# Substitutions in a minibinder against DndE

The target is DndE, a bacterial protein involved in sulfur modification of DNA. The site is a mostly helical surface where hydrophobic side chains lie among charged and polar ones.

Target sequence: MSELTLQRIPFTTEADNRLRLLKSRTGITPNILCRLGFCLSLEEVGVPELLPEDYKQGREINRYTLLGKDDLIYVSLLLVRLQRDNISLDKVNDMFLAHVHRGIELLSARVKNVSNVGTLCQLTVLI

Starting binder, 63 residues: NETPEQFRAYAAKLSKVFSARIVEYETRKNALLNSDTAMEHRDEIIELAMDILALHSMKKVLR

This is the structural model for those sequences.
């Protein structure tokens, strides 16, 4: 099955902490931050590492809350990336989580000095 | 996902959907910004701006 079947999206405690910091710095909700980060990861060179099997879980976000009304667009984009990476589409759940988590790390690195929404928009577009 | 040609055609269709969605979201954002109640819609305006940005990034992924 080549569909994303996760309905609740788990985050590591590390990712959860980064999302809290990002929200504090930007004023943007974690679900929107995740969408921006996800896109950054899909543009990034190289395949993201899978989550370790024994990670400590922090928050969970409902899939519809995380992806919003463009849910299927984000999933379609992931499938495009998986095909370009020569990764089996049966791995869609694992790769979704990997890209979400790498996205949070990429976004965190870019917003170190960000204090407003305009700056964040510039950082995302410049990739 | 079948042949490389079919996949490229699919990606092109997605890019057109993204462009249309950007126009739709920009139109709604500008309508809210120009309204007498813009401050009451501040959170929606921000979400639209961020989704527009994400759609631009999605187009880059398809290149």
């Amino acid at each position: 099955m080549s569909e994303l079947t996760l309905q609740r999206i788990p985050f590591t405690t590390e990712a959860d902490n980064r999302l809290r910091l990002l929200k504090s710095r930007t004023g943007i909700t974690p679900n929107i931050l995740c969408r921006l980060g996800f896109c950054l990861s899909l543009e990034e060179v190289g395949v993201p590492e899978l989550l370790p099997e024994d990670y400590k879980q922090g928050r969970e976000i409902n899939r519809y809350t995380l992806l919003g009304k463009d849910d299927l667009i984000y999933v379609s984009l992931l499938l495009v990336r998986l095909q370009r990476d020569n990764i089996s589409l049966d791995k869609v759940n694992d790769m979704f989580l990997a890209h979400v988590h790498r996205g949070i790390e990429l976004l965190s690195a870019r917003v170190k000095n960000v204090s407003n929404v305009g700056t964040l928009c510039q950082l995302t577009v410049l990739i | 996902n079948e042949t490389p040609e079919q996949f490229r055609a699919y990606a092109a269709k997605l890019s057109k959907v993204f462009s249309a969605r950007i126009v739709e979201y920009e139109t709604r954002k500008n309508a809210l910004l120009n309204s007498d109640t813009a401050m009451e819609h501040r959170d929606e305006i921000i979400e639209l701006a961020m989704d527009i940005l994400a759609l631009h990034s999605m187009k880059k992924v398809l290149r």

All structures and binding effects described here are computed, and none is measured. Each variant is made from and compared with the template, the best design so far.

## 1. A54F/R63E

Q: The starting binder has no reliable docked position, so contacts are unknown for its Ala54 (helix 2) and terminal Arg63. What does A54F/R63E do?

A: It is predicted to be deleterious and is dropped. Placement remains uncertain, so contacts cannot explain why.

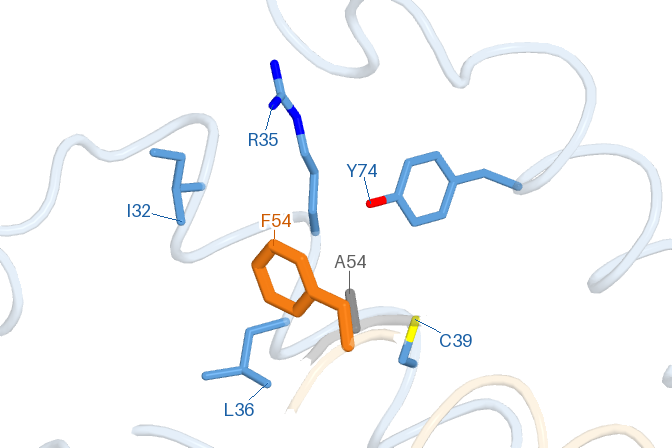
A54F (old side chain gray, new orange), with target Ile32, Leu36 and Tyr74 in blue. Dashes in these pictures mark polar contacts in a single prediction; only those that persist from model to model count as bonds in the text.

## 2. M50W/K60M

Q: Binder Met50 and Lys60, in helix 2, also lack known partners. How does M50W/K60M fare?

A: Adding an aromatic ring and removing a charge is predicted to be neutral overall. Docking is still unresolved, and the template stays.

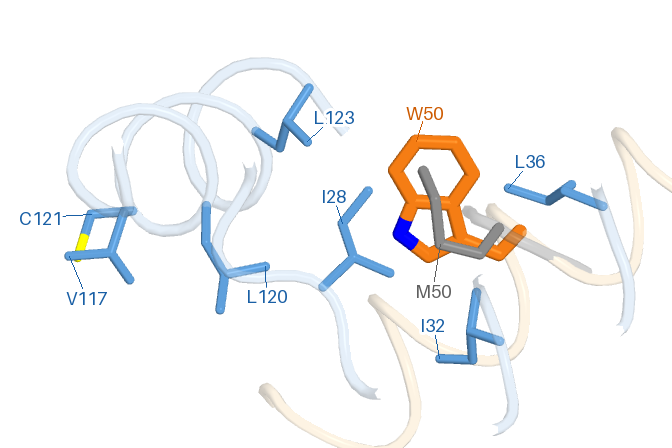
M50W with target Ile28, Ile32 and Leu120.

## 3. Y25K

Q: Y25K puts a flexible cation in place of binder Tyr25, a helix 1 residue with undefined contacts. What follows?

A: The variant is inferior by the score and is set aside. Without a dependable complex, the cause is unclear.

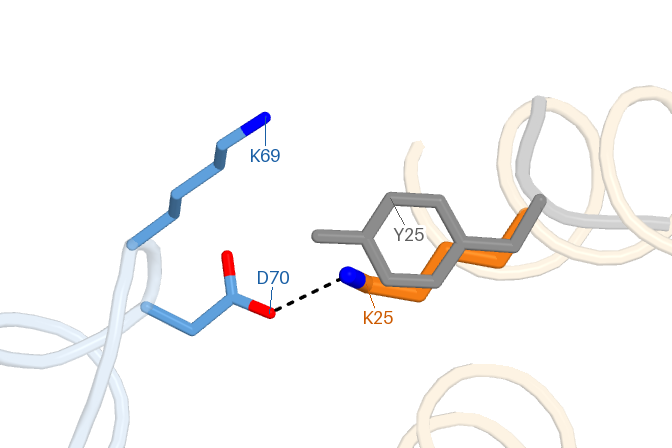
Y25K with target Lys69 and Asp70.

## 4. E2M/F7V

Q: Binder Glu2 (opening loop) and Phe7 (helix 1) have no assignable contacts. What comes of E2M/F7V?

A: The variant is far more likely to bind, by the model, and becomes the template. It docks in a defined way, with Val7 against target Gln83 and Met2 grazing the same residue. Less bulk or less charge may let this end settle, but neither substitution is tested alone.

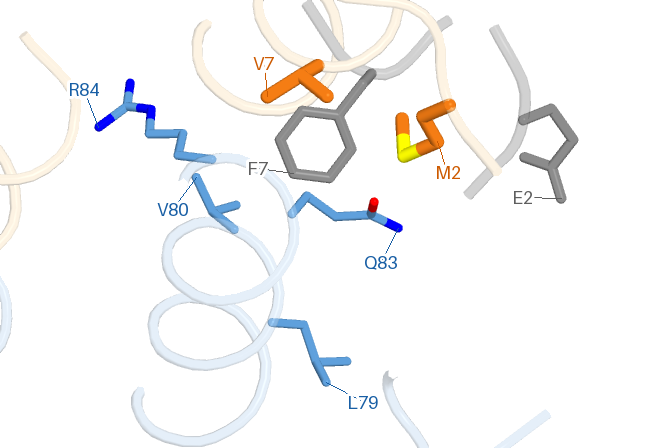
E2M/F7V with target Val80, Gln83 and Arg84.

## 5. M58I

Q: Binder Met58, in helix 2, nestles among target Cys39, Ile73, Tyr74 and Leu77. What does M58I do?

A: It is predicted to be strongly deleterious and is discarded. The binder can no longer be placed reliably. Isoleucine is also hydrophobic, but its shorter, branched shape probably cannot fit where flexible methionine does.

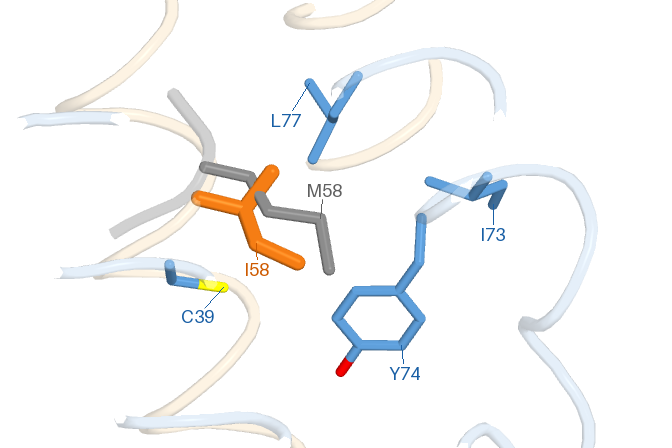
M58I with target Cys39, Ile73, Tyr74 and Leu77.

## 6. L53H/M58R

Q: In binder helix 2, Leu53 rests against target Leu36, Thr124 and Ile127, while Met58 occupies its hydrophobic pocket. How does L53H/M58R compare?

A: It is far inferior by the score, so the template stays. The binder shifts, with His53 hydrogen-bonding to target Glu43 and Arg58 only skimming Leu77. Polar groups probably suit these nonpolar patches poorly, though their separate effects are unknown.

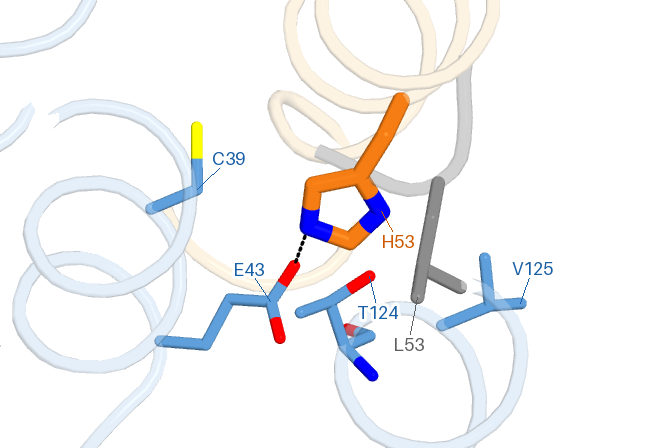
L53H with target Cys39, Glu43 and Thr124, the old binder overlaid on the new pose.

## 7. L14R/M50V

Q: Binder Leu14 (helix 1) lies against target Ser76, and binder Met50 against Ile28, Ile32 and Leu120. What happens with L14R/M50V?

A: By the model, binding is far less likely, and the pair is dropped. In a shifted complex, Arg14 meets target Leu72 and Val50 meets Ile32, Arg35 and Leu36. Binder Tyr10 and Phe18 lose hydrophobic contacts, suggesting that the new charge, valine's shorter reach or both displace helix 1.

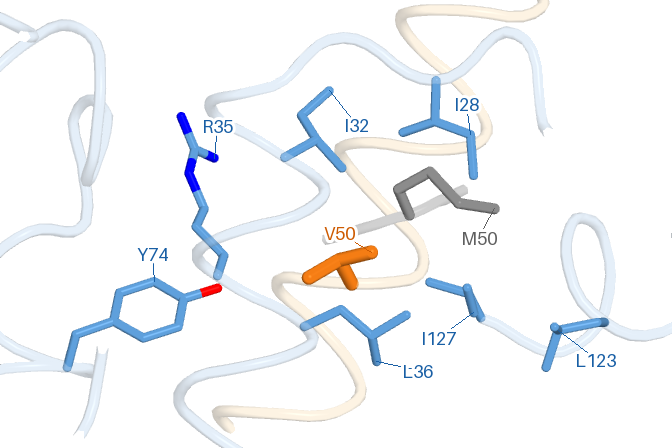
M50V with target Ile28, Ile32, Arg35 and Leu36.

## 8. L62E

Q: Binder Leu62, ending helix 2, contacts target Leu77 and Val80, and its backbone hydrogen-bonds to Arg84. What is the effect of L62E?

A: The substitution is predicted to be highly deleterious and is not kept. Docking becomes uncertain. Burying a carboxylate against hydrophobic residues probably costs more than the nearby arginine can repay.

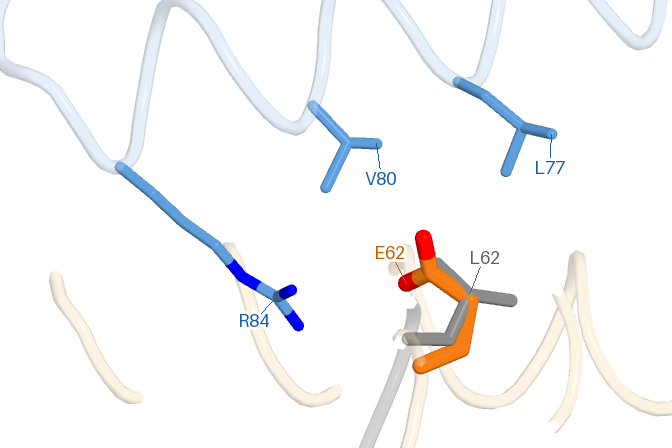
L62E with target Leu77, Val80 and Arg84.

## 9. V61F

Q: Binder Val61, in helix 2, touches target Leu42, Glu43 and Leu77, with a backbone hydrogen bond to Arg84. What does V61F do?

A: The variant is about level by the score, so valine stays. Phe61 keeps those contacts and reaches target Val80 and Arg81, while binder Met50 loses target Ile28 and binder Met58 loses Ile73. Gains and losses may cancel.

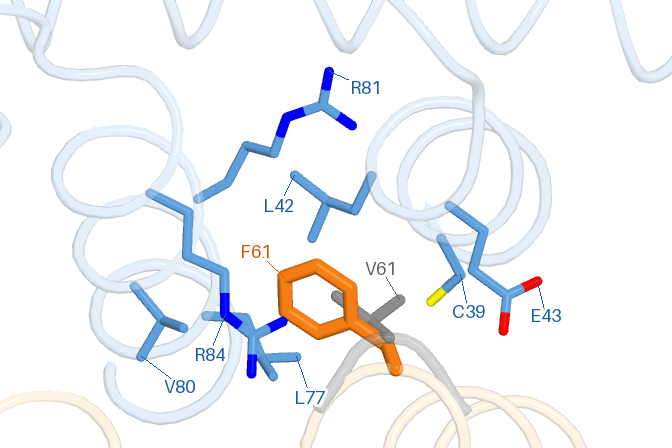
V61F with target Leu42, Leu77, Val80 and Arg81.

## 10. L14N

Q: L14N puts a polar amide where binder Leu14 meets target Ser76. How does it fare?

A: The variant is much less likely to bind, by the model, and is dropped. Asn14 finds no lasting partner, the binder moves, and its Tyr10, Phe18 and Arg21 lose contacts. Leucine's nonpolar bulk seems to help seat helix 1.

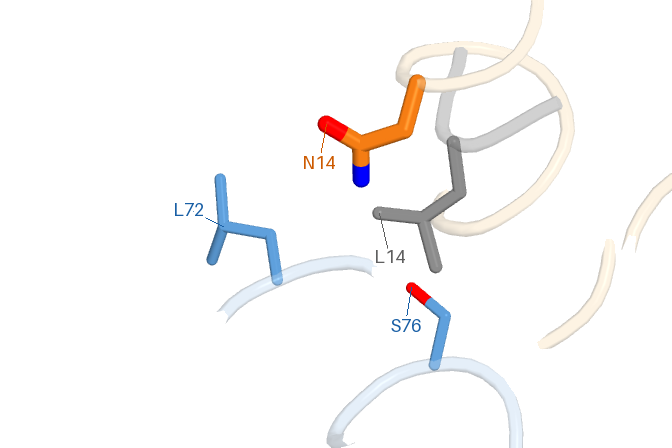
L14N with target Leu72 and Ser76, the old binder overlaid on the new pose.

## 11. F18I

Q: Binder Phe18, in helix 1, leans on target Ile73 and Leu77. What follows from F18I?

A: It is predicted to be beneficial and joins the template. Ile18 touches only Ile73, but binder Leu14 now reaches target Leu77, and binder Tyr10 settles against Ser76. The smaller side chain may let its neighbours fit more closely.

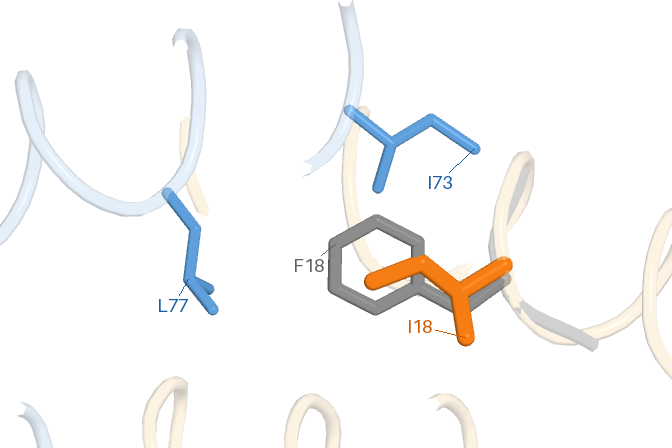
F18I with target Ile73 and Leu77.

## 12. E47W/L62D

Q: Binder Glu47 (helix 2) touches target Ile32 and forms a salt bridge with Arg35, while binder Leu62 meets Leu77, Val80 and Arg84. What does E47W/L62D do?

A: The variant is inferior by the score and is set aside. Trp47 keeps Ile32 but loses the salt bridge, and Asp62 merely brushes Arg84. Either loss could matter, although L62E already suggests that an acid suits position 62 poorly.

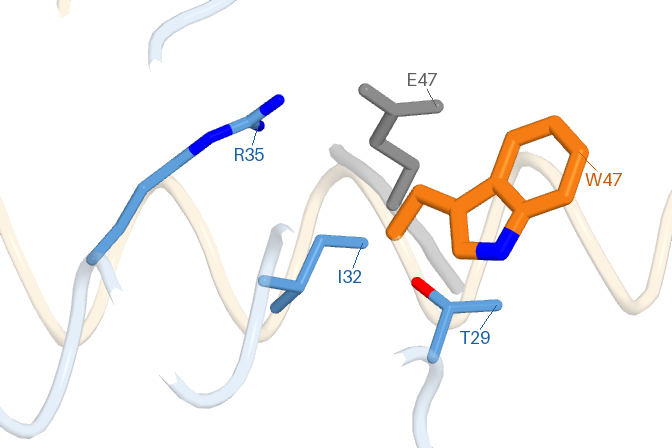
E47W with target Thr29, Ile32 and Arg35.

## 13. V61I

Q: V61I adds one carbon to binder Val61, beside target Leu42, Glu43 and Leu77. What results?

A: It is predicted to be neutral, and the template stays. Ile61 adds target Cys39 to valine's contacts, and binder Lys60 forms a salt bridge with Glu43. Valine apparently supplies enough packing already.

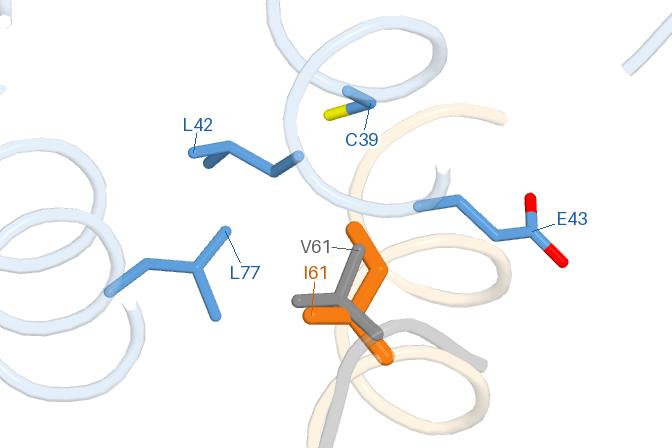
V61I with target Cys39, Leu42, Glu43 and Leu77.

## 14. Y25L/S57L

Q: Binder Tyr25 lies against target Asp70 and hydrogen-bonds to it, while binder Ser57 (helix 2) grazes Cys39, Leu40 and Ile127. How does Y25L/S57L compare?

A: It is about as likely to bind, by the model, and is not adopted. Leu25 loses the hydrogen bond, while Leu57 sits against Cys39 and Ile127. The effects may offset each other, or both may be small.

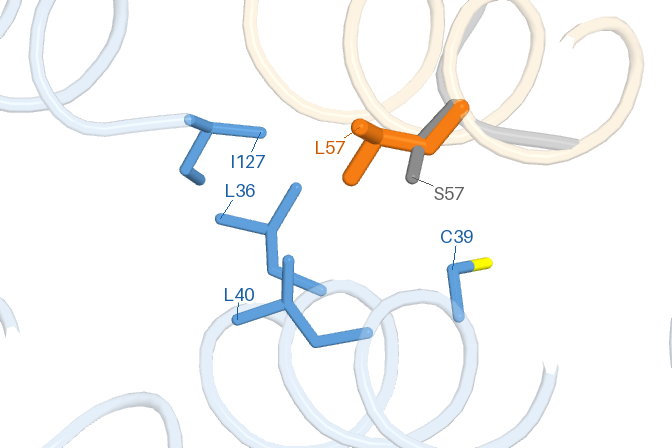
S57L with target Cys39, Leu40 and Ile127.

## 15. L14S

Q: Binder Leu14 now contacts both Ser76 and Leu77 of the target. What does L14S do?

A: By the score, the variant is far inferior, so leucine stays. Ser14 makes only faint contact with Ser76. As with asparagine, the likely cause is lost hydrophobic bulk.

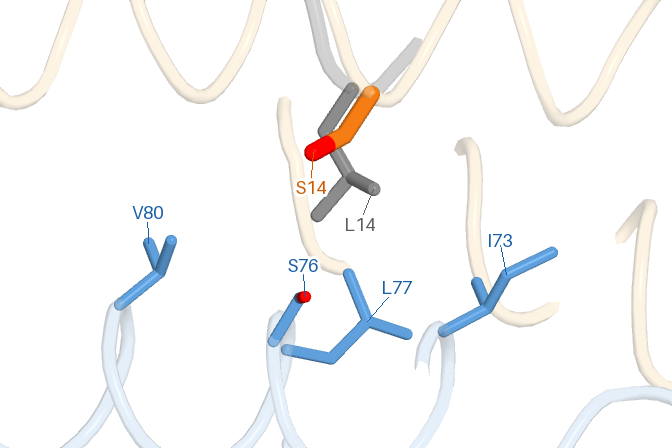
L14S with target Ile73, Ser76 and Leu77.

## 16. R21N

Q: Binder Arg21, in helix 1, forms a salt bridge with target Asp70. What happens with R21N?

A: The substitution is predicted to be neutral and is not carried forward. Asn21 hydrogen-bonds to Asp70, and binder Val17 gains contact with target Ile73. An uncharged polar partner appears sufficient here.

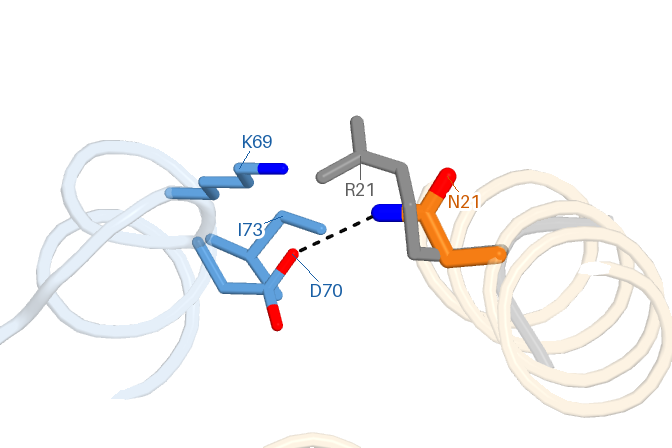
R21N with target Lys69, Asp70 and Ile73.

## 17. V61E

Q: V61E places an acid where binder Val61 meets target Leu42, Glu43 and Leu77. What is the result?

A: The variant is roughly equal by the score, and the template stays. Glu61 loses Leu77 and sits near the like charge of Glu43, yet keeps Leu42 and the backbone hydrogen bond to Arg84. That bond survives every substitution here, which may explain the tolerance.

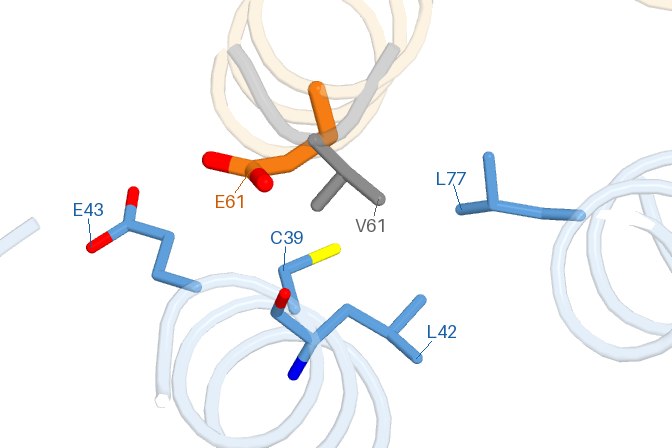
V61E with target Leu42, Glu43 and Leu77.

## What DndE wants from a binder

The best design is variant 11, carrying E2M/F7V/F18I. By the model, it is far more likely to bind than the start, and its interface is confidently predicted.

Final sequence: NMTPEQVRAYAAKLSKVISARIVEYETRKNALLNSDTAMEHRDEIIELAMDILALHSMKKVLR

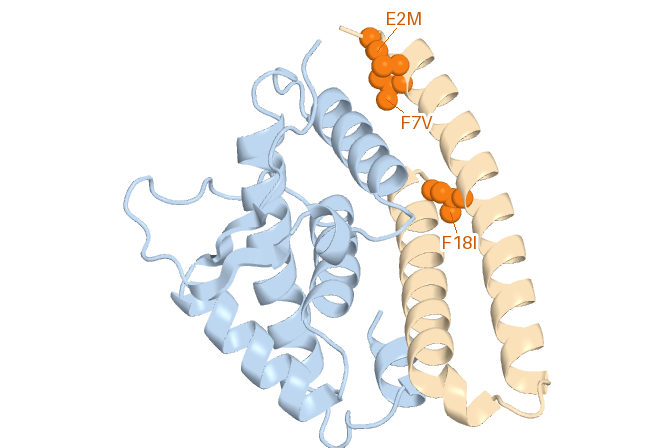
The final complex, target pale blue and binder pale orange, with side chains that differ from the start as orange spheres.

The predictions favor two binder helices presenting hydrophobic side chains around target Ile73, Leu77 and Val80. The clearest preferences are leucine at binder positions 14 and 62, flexible methionine at 58, and isoleucine over phenylalanine at 18. Binder Met2 and Val7, beside target Gln83, are favored as a pair.

Binder Met50 and Leu53 extend the interface toward target Ile32 and Leu36, though neither is tested alone. Polar contacts link binder Glu47 and Asp51 to target Arg35, binder Arg21 and Tyr25 to Asp70, and binder Tyr10 to Ser76. Position 21 also accepts asparagine, and position 61 tolerates aliphatic, aromatic and acidic side chains while its backbone holds target Arg84.

The predictions disfavor small polar residues at 14, branched isoleucine at 58, an acid at 62, and polar replacements at 53 and 58 together. They appear to reward a close hydrophobic fit more than added bulk or extra contacts.